Mutational analysis of a minibinder against a rhodanese-related sulfurtransferase

The site on this rhodanese-related sulfurtransferase from Allokutzneria poses a mixed chemical problem. It consists largely of loops rich in glycine and acidic residues, with a few nonpolar side chains among them, so a binder must compete with water for much of the surface it covers.

Target sequence: MTRVAANPAEPSAAAAHFRHLLSVETDPADLRADMEDGEGGFLVLDVRAPEHYAAGHIPGAISLPAKDITAETTRDLPRGDVLVTYCWGPGCNGADKGALKLAELGFTVKKLIGGFQTWRWDRHPVETGTDQERG

The starting binder has 63 residues in three helices: GVEEVARRLLRDAKILSKYPKYFAEHAEGNIEDYRRRGGSEEEIRELEALAEELYREVERRAQ

Modelled complex:
Amino acid sequence: MTRVAANPAEPSAAAAHFRHLLSVETDPADLRADMEDGEGGFLVLDVRAPEHYAAGHIPGAISLPAKDITAETTRDLPRGDVLVTYCWGPGCNGADKGALKLAELGFTVKKLIGGFQTWRWDRHPVETGTDQERG
Amino acid sequence: GVEEVARRLLRDAKILSKYPKYFAEHAEGNIEDYRRRGGSEEEIRELEALAEELYREVERRAQ
């Protein structure tokens, strides 16, 4: 008996599972390519605490901590576009929690696979500073 | 310096190309942060002029 081969899902069940994952997740490479294209249709939400956003965030990301996601704080977010949530990375479920709250409010959402950790590891651009200042 | 902030404005205008509200918020924040770090008034006026130009483009695309 092998640990790897034990109890695999049926092919159709596996296909349904992975089709679902592809509908609710995106990865850093696809996000970076779409940022470079400039076509729009999505907004990136940093659901970490504001001090982490200030210390480094994905360019163009909006700071909206998961604990602060409400009907009021999301009033101006576009309902016709995809909202992409990210947190620190695989050891953090904040992006899942943020995505859940947004979906329950009626937004179309995806989670960024690997979060900010993978984004940095892949050497994609990072911005700093300017968390909530109203200039 | 001022060149780095200008690059951020240009990149934000591309990323937020149809979202004038969020572009404006990012631009205002980046310029104010530069002011707090000691940016000169001339540099600030240059950045504000660039941000205004980019805002019009983003606003146009949003329509």
């Amino acid at each position: 008996m092998t640990r790897v081969a034990a109890n695999p899902a049926e092919p159709s069940a596996a296909a349904a599972h992975f089709r679902h994952l592809l509908s609710v997740e995106t990865d850093p490479a696809d996000l970076r390519a779409d940022m470079e294209d400039g076509e729009g249709g999505f907004l990136v939400l940093d659901v970490r605490a504001p001090e982490h956003y200030a210390a480094g965030h994905i360019p163009g990301a909006i700071s909206l901590p998961a604990k602060d996601i409400t009907a009021e704080t999301t009033r101006d977010l576009p309902r016709g576009d995809v909202l992409v949530t990210y947190c620190w990375g695989p050891g953090c479920n904040g992006a899942d929690k943020g995505a859940l709250k947004l979906a329950e409010l009626g937004f179309t959402v995806k989670k960024l696979i690997g979060g900010f950790q993978t984004w940095r590891w892949d050497r994609h651009p990072v911005e700093t500073g300017t968390d909530q200042e109203r200039g | 310096g001022v060149e780095e902030v200008a690059r951020r404005l240009l990149r934000d205008a591309k990323i937020l190309s149809k979202y004038p509200k969020y572009f404006a918020e990012h631009a205002e924040g980046n310029i104010e942060d530069y002011r707090r770090r000691g940016g000169s008034e001339e540099e600030i006026r240059e950045l504000e002029a660039l941000a205004e130009e980019l805002y019009r483009e983003v606003e146009r695309r949003a329509q």

All structures and outcomes here are computed, so each change in binding is a prediction rather than a measurement. Each mutant is compared with the baseline, the best design up to that point. Residues belong to the binder unless identified as the target's.

Mutant 1. N30R replaces a helix 2 asparagine that only grazes target Thr128. Predicted affinity is essentially unchanged, and the baseline stays. Arg30 forms a salt bridge with target Glu127, but Arg8 loses contacts with target Glu127 and Thr128, and Leu16 leaves target Gly60. Gain and losses probably cancel.

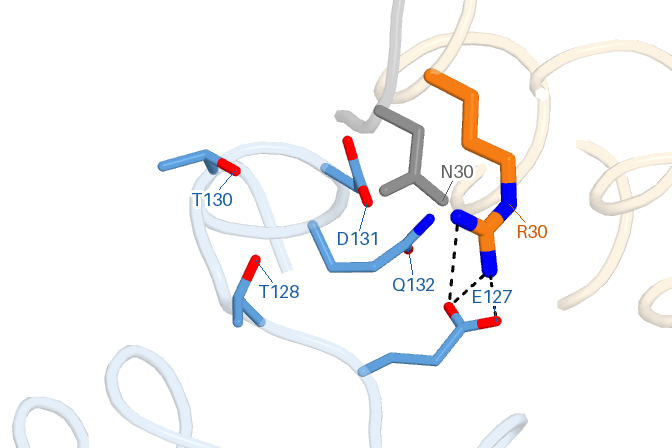
N30R near target Glu127, Thr128 and Thr130, with the old side chain gray, the new one orange and target residues blue. In every panel, a dashed line is a polar contact in that particular model; the description keeps to bonds found in a majority of the models.

Mutant 2. K14R alters a helix 1 lysine lying against target Glu36 and Gly38. The predicted effect is neutral, and lysine is retained. Arg14 concentrates on target Glu36, with a salt bridge and a backbone hydrogen bond, which may only compensate for the lost contact with target Gly38.

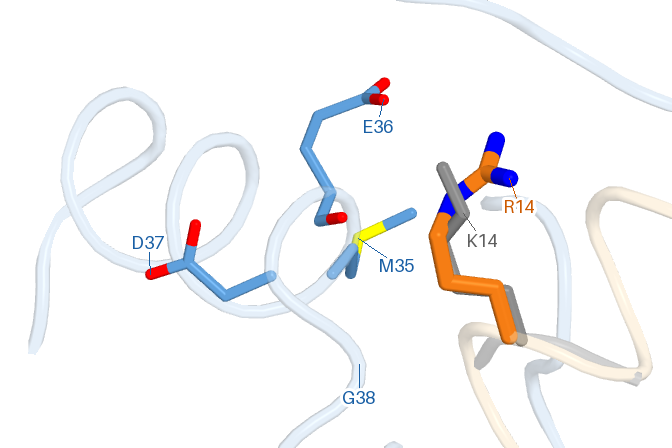
K14R beside target Glu36 and Gly38.

Mutant 3. R8D+Y22I+H26S spans helices 1 and 2. Arg8 touches target Glu127 and Thr128, Tyr22 rests on target Leu43, Ile62 and Leu77, and His26 hydrogen-bonds to target Tyr53 and Ala61. The mutant scores far below the baseline and is dropped. No reliable binding mode emerges. Charge repulsion at position 8 and the loss of two rings are plausible causes that cannot be separated.

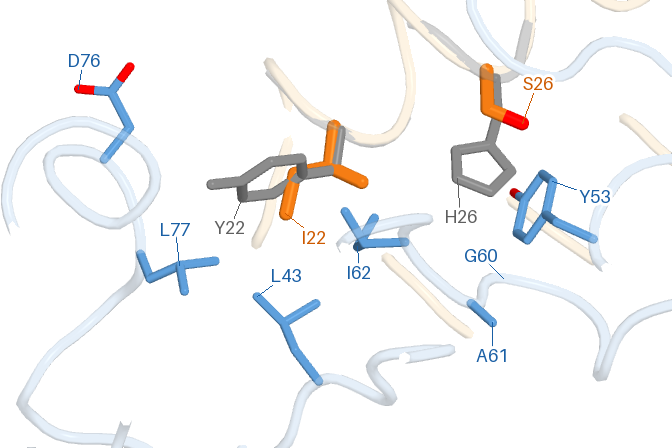
Y22I and H26S, superposed on the baseline pose, near target Leu43, Tyr53 and Ile62.

Mutant 4. R8W exchanges the helix 1 arginine that contacts target Glu127 and hydrogen-bonds to target Thr128. The modelled interface is about as good as before, and the mutation is not kept. Trp8 lies against both residues without those hydrogen bonds, while neighbouring contacts shift. A positive charge here appears dispensable.

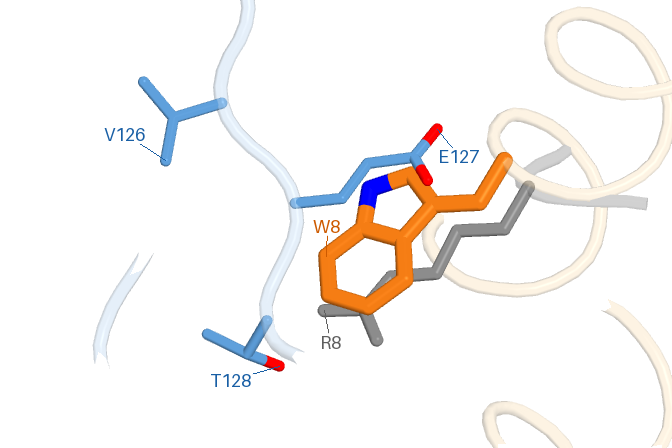
R8W beside target Glu127 and Thr128.

Mutant 5. Y19F removes the hydroxyl from a tyrosine in the loop after helix 1. Tyr19 nestles among target Phe42, Leu43, Pro78 and Asp81, hydrogen-bonding to target Asp81 and the backbone of target Gly41 and Phe42. Predicted affinity holds level, and tyrosine stays. Phe19 keeps the packing without the hydrogen bonds, suggesting that the ring supplies most of the benefit.

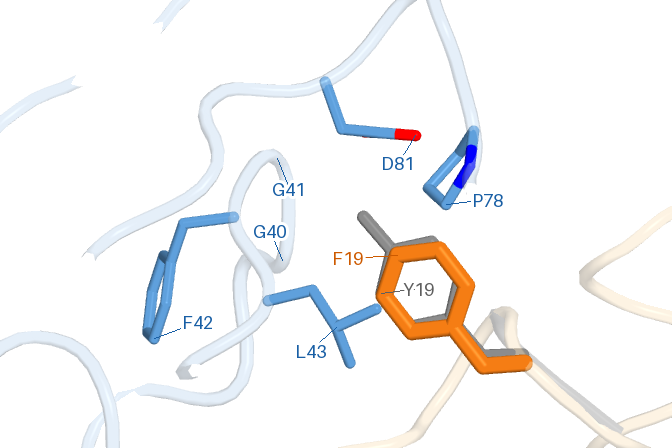
Y19F among target Phe42, Leu43, Pro78 and Asp81.

Mutant 6. R11F+Y22M+E32R changes Arg11 in helix 1, which touches target Pro59 and pairs with target Glu127, along with Tyr22 on the nonpolar patch around target Ile62 and Glu32, which has no lasting contact. The set is predicted to destabilize the complex greatly and is discarded. The binder cannot be placed with confidence. Losing the salt bridge, the aromatic packing or both could be responsible.

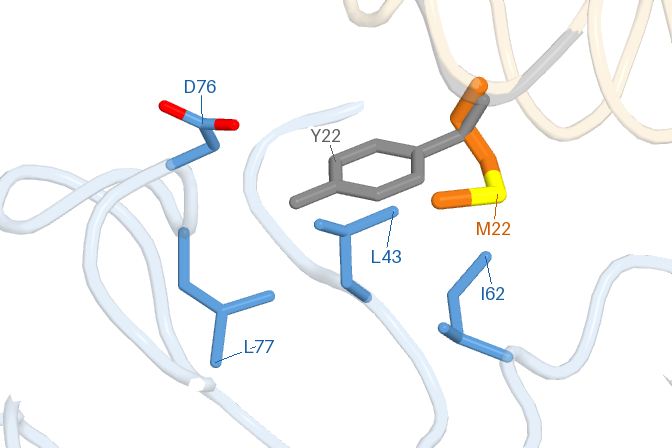
Y22M, superposed on the baseline pose, near target Leu43, Ile62 and Leu77.

Mutant 7. K14G deletes the side chain that meets target Glu36 and Gly38. The predicted effect is negative, so Lys14 remains. The bound geometry is uncertain. Since arginine is tolerated, this position may need a long basic side chain, and glycine may also loosen helix 1.

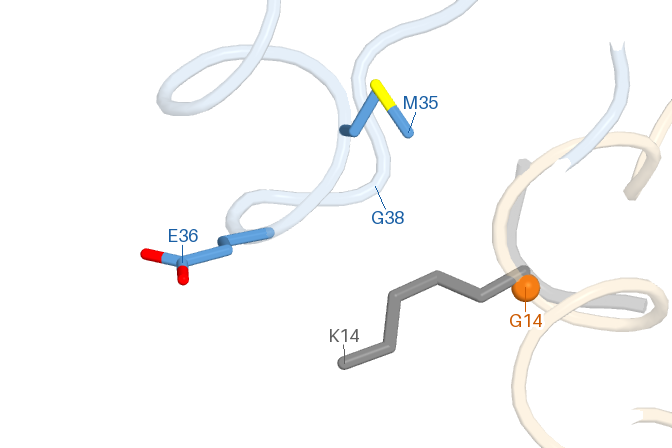
K14G near target Met35, Glu36 and Gly38.

Mutant 8. Y19T puts a small, branched residue in place of the ring seated between target Phe42 and Pro78. Predicted affinity decreases sharply, and the baseline stands. No dependable model of the complex results. Given that phenylalanine is tolerated, threonine is probably too short to fill the space.

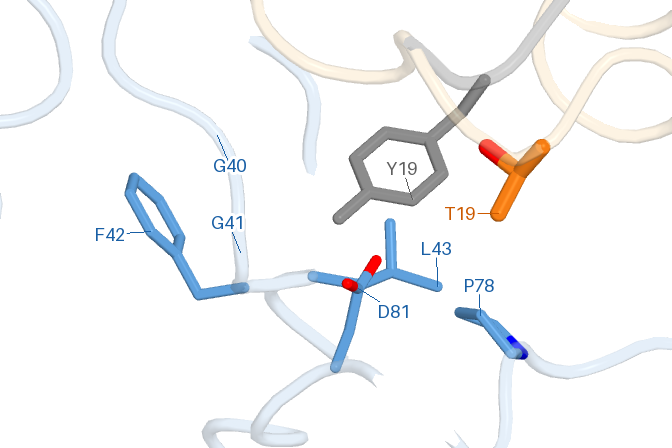
Y19T among target Phe42, Leu43, Pro78 and Asp81.

Mutant 9. D12N neutralizes a helix 1 aspartate that sits close to the like charge of target Glu127. The modelled interface improves, and this mutant becomes the baseline. Asn12 hydrogen-bonds to target Glu127 and the backbone of target Gly60, although Arg8 loses its backbone bond to target Thr128. The amide likely turns repulsion into hydrogen bonding with little change in size.

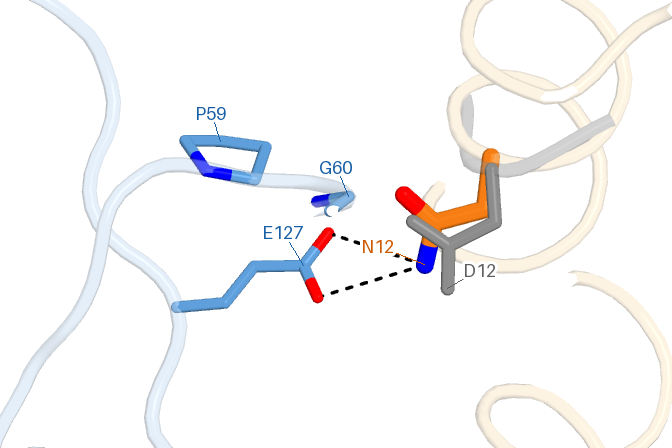
D12N near target Pro59, Gly60 and Glu127.

Mutant 10. Y19W+D33K+R61I alters the loop tyrosine against target Phe42 and Pro78, Asp33 in helix 2, which hydrogen-bonds to target Thr130, and Arg61 in helix 3, which bonds to the backbone of target Gly38. The predicted effect is strongly negative, and none is kept. The contacts cannot be assigned reliably. Tryptophan may be too bulky, but the other mutations also replace hydrogen-bonding residues.

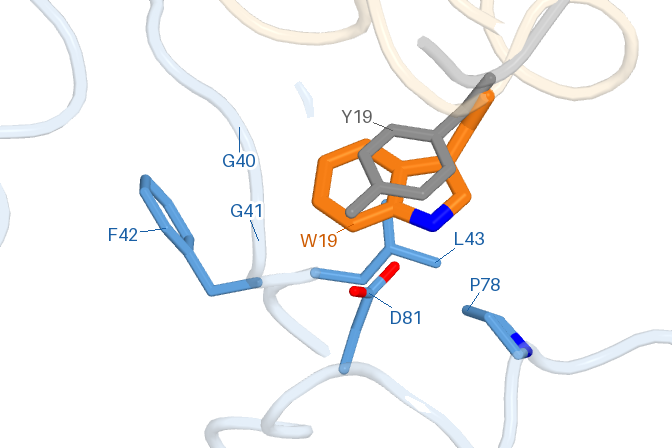
Y19W, superposed on the baseline pose, near target Phe42, Pro78 and Asp81.

Mutant 11. D33T replaces only the aspartate that touches and hydrogen-bonds to target Thr130. It scores below the baseline and is set aside. Thr33 bonds to that residue's backbone but no longer packs against it. The looser fit, or threonine's modest helix propensity, may account for the decline.

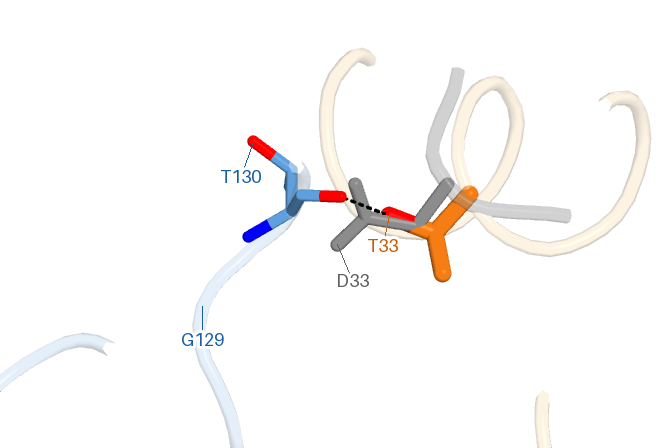
D33T beside target Gly129 and Thr130.

Mutant 12. E25R+E28R+G29N changes three helix 2 residues with no persistent target contact. The combination is predicted to stabilize the complex and is carried forward. Arg25 forms a salt bridge with target Asp131 and lies along target Gln132 and Glu133. Arg28 and Asn29 hydrogen-bond to the backbone of target Glu133 and Gln132, respectively, while His26 loses its packing against target Gly60. Helix 2 probably now complements the target's acidic C-terminal segment, though no single mutation can be credited.

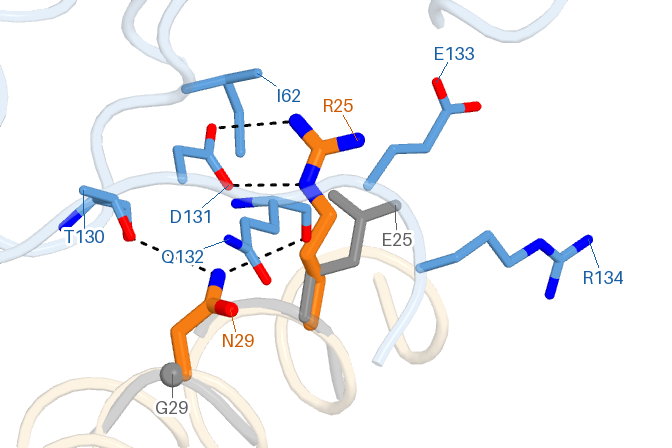
E25R and G29N beside target Asp131, Gln132 and Glu133.

Mutant 13. Y19K+Y22L+R25W replaces Tyr19 against target Phe42 and Pro78, Tyr22 against target Leu43 and Ile62, and the arginine paired with target Asp131. A large decrease in predicted affinity follows, leaving the baseline in place. No trustworthy placement is found, plausibly because two aromatic contacts and a salt bridge are removed together.

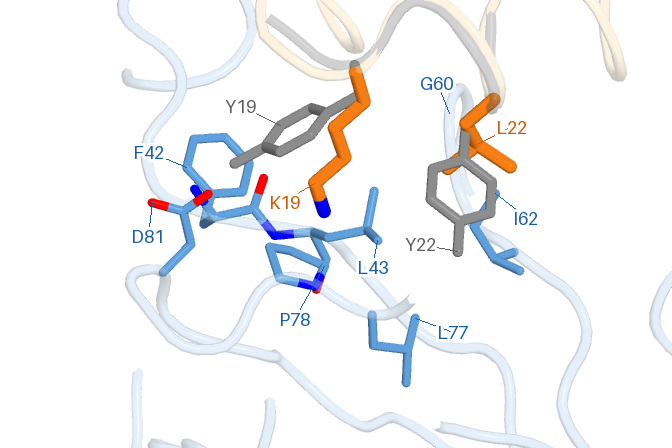
Y19K and Y22L, superposed on the baseline pose, near target Phe42, Leu43 and Ile62.

Mutant 14. I15Q+Y19M+R28K affects Ile15 in helix 1, which rests on target Met35 and Pro59, the ring beside target Phe42, and the arginine bonded to target Glu133. The mutant scores far below the baseline and is not adopted. Its position on the target is unresolved. Weaker nonpolar packing at positions 15 and 19 is a reasonable but unisolated cause.

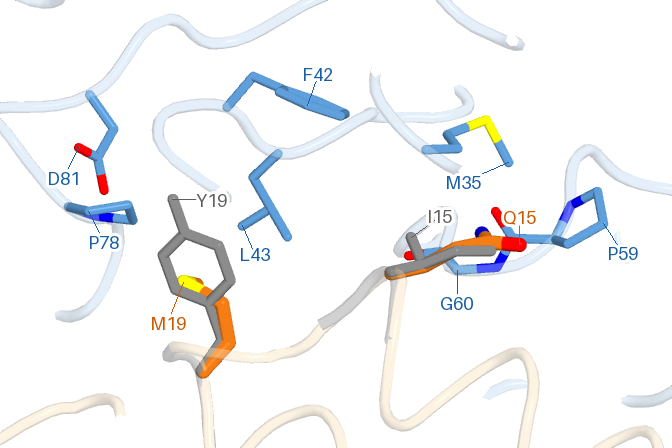
I15Q and Y19M, superposed on the baseline pose, near target Met35, Phe42, Pro59 and Pro78.

Mutant 15. N12H+L16Y+R28G changes Asn12, bonded to target Gly60 and Glu127, Leu16, touching target Gly60, and Arg28, bonded to target Glu133. The modelled interface deteriorates markedly, and the set is dropped. His12 keeps a bond to target Glu127 only, Tyr16 reaches target Leu43 and bonds to target Gly60, and Gly28 makes no stable contact. These mixed changes do not explain so large a decline, although glycine may weaken helix 2.

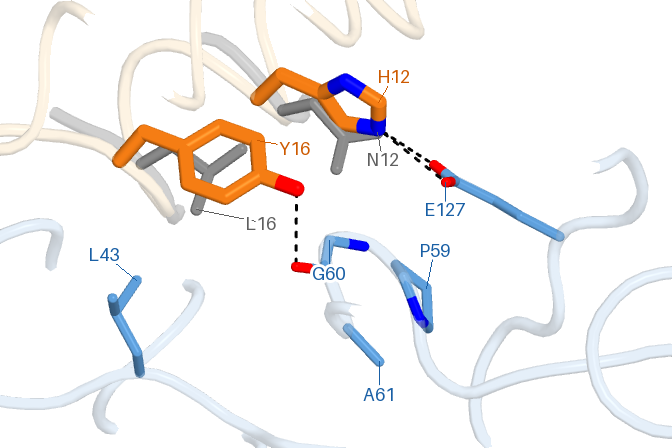
N12H and L16Y near target Leu43, Gly60 and Glu127.

Mutant 16. R25P substitutes the arginine that pairs with target Asp131 and lines target Gln132 and Glu133. It is predicted to destabilize the complex severely, so Arg25 stays. Pro25 only brushes those residues, and Arg11, Lys14 and Ser17 lose contacts while Lys21 and His26 gain some. Besides removing the salt bridge, proline likely distorts helix 2.

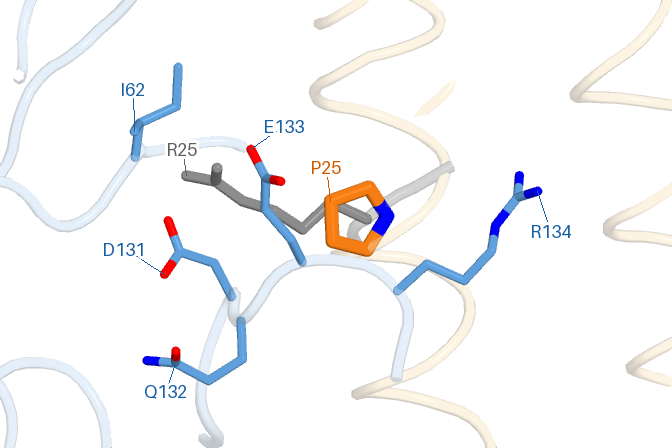
R25P near target Asp131, Gln132 and Glu133.

Mutant 17. R11Q replaces the arginine that lies against target Pro59 and forms a salt bridge with target Glu127. Predicted affinity decreases, and arginine is retained. Gln11 holds no consistent contact, suggesting that this position needs reach, positive charge or both.

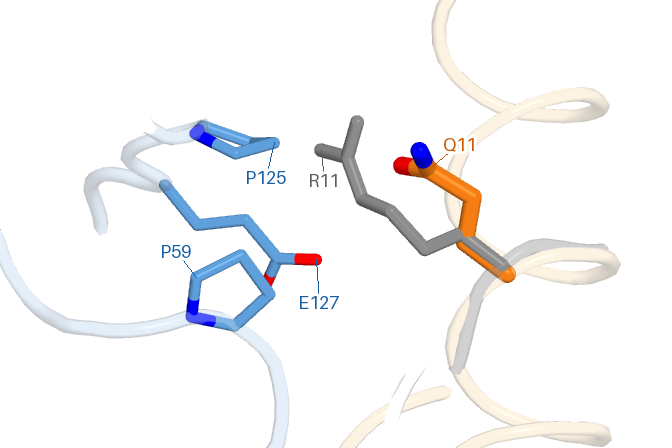
R11Q near target Pro59, Pro125 and Glu127.

Mutant 18. I15N puts an amide where isoleucine spans target Met35 and Pro59. The predicted effect is large and negative, and the baseline is unchanged. Asn15 touches target Met35 alone. Although Lys14 gains a salt bridge with target Glu36, this apparently cannot replace the hydrophobic packing.

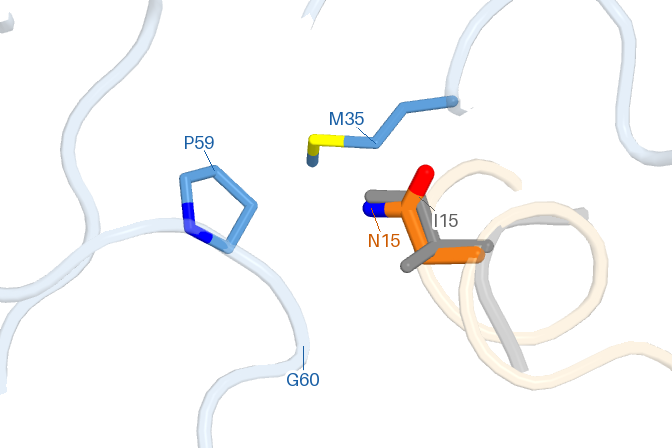
I15N near target Met35, Pro59 and Gly60.

Mutant 19. N30R is made on the current baseline, where Asn30 has no sustained target contact. Predicted affinity increases, and the mutation is kept. Arg30 lies against target Gly129 and hydrogen-bonds to the backbone of target Thr130. Lys21 and Asn29 gain packing, while Arg11 and Arg25 lose some. The same mutation is neutral in mutant 1, where it pairs with target Glu127, so the intervening mutations probably let it engage the target's C-terminal segment instead.

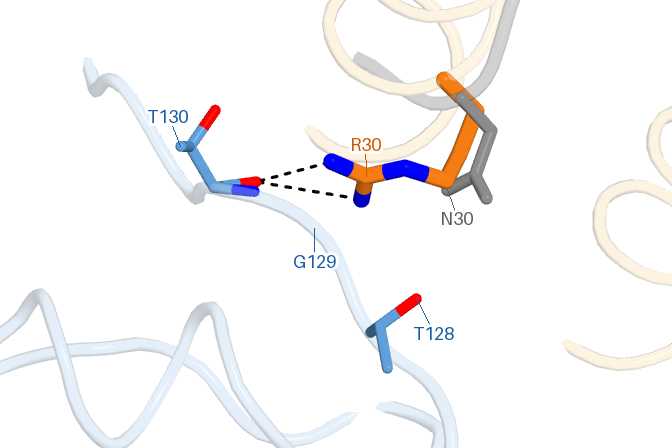
N30R beside target Thr128, Gly129 and Thr130.

The best design overall carries D12N+E25R+E28R+G29N+N30R, scores far above the starting binder and has a confidently predicted interface: GVEEVARRLLRNAKILSKYPKYFARHARNRIEDYRRRGGSEEEIRELEALAEELYREVERRAQ

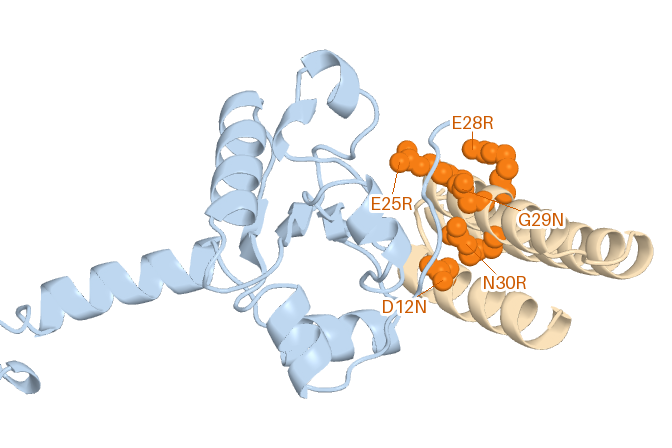
The final complex, with the target pale blue, the binder pale orange and side chains that differ from the start as orange spheres.

For this target, the predictions favor a nonpolar centre flanked by basic and hydrogen-bond-donating side chains. Position 15 needs a hydrophobic residue spanning target Met35 and Pro59. Position 19 needs a tyrosine or phenylalanine ring against target Phe42 and Pro78. Tyr22 covers target Leu43, Ile62 and Leu77 and appears worth keeping, although it is mutated only in combination.

Around that centre, the models prefer arginine at position 11 and a neutral amide at 12 facing target Glu127, with lysine or arginine at 14 beside target Glu36. On helix 2, they favor Arg25 paired with target Asp131, and Arg28, Asn29 and Arg30 bonding to the backbone of the target's C-terminal segment. They disfavor an acid at 12, small polar residues at 15 or 19, threonine in place of Asp33, and glycine at 14 or proline at 25. An added salt bridge does not by itself raise predicted affinity, and a mutation that is neutral in one design can help once its neighbours change.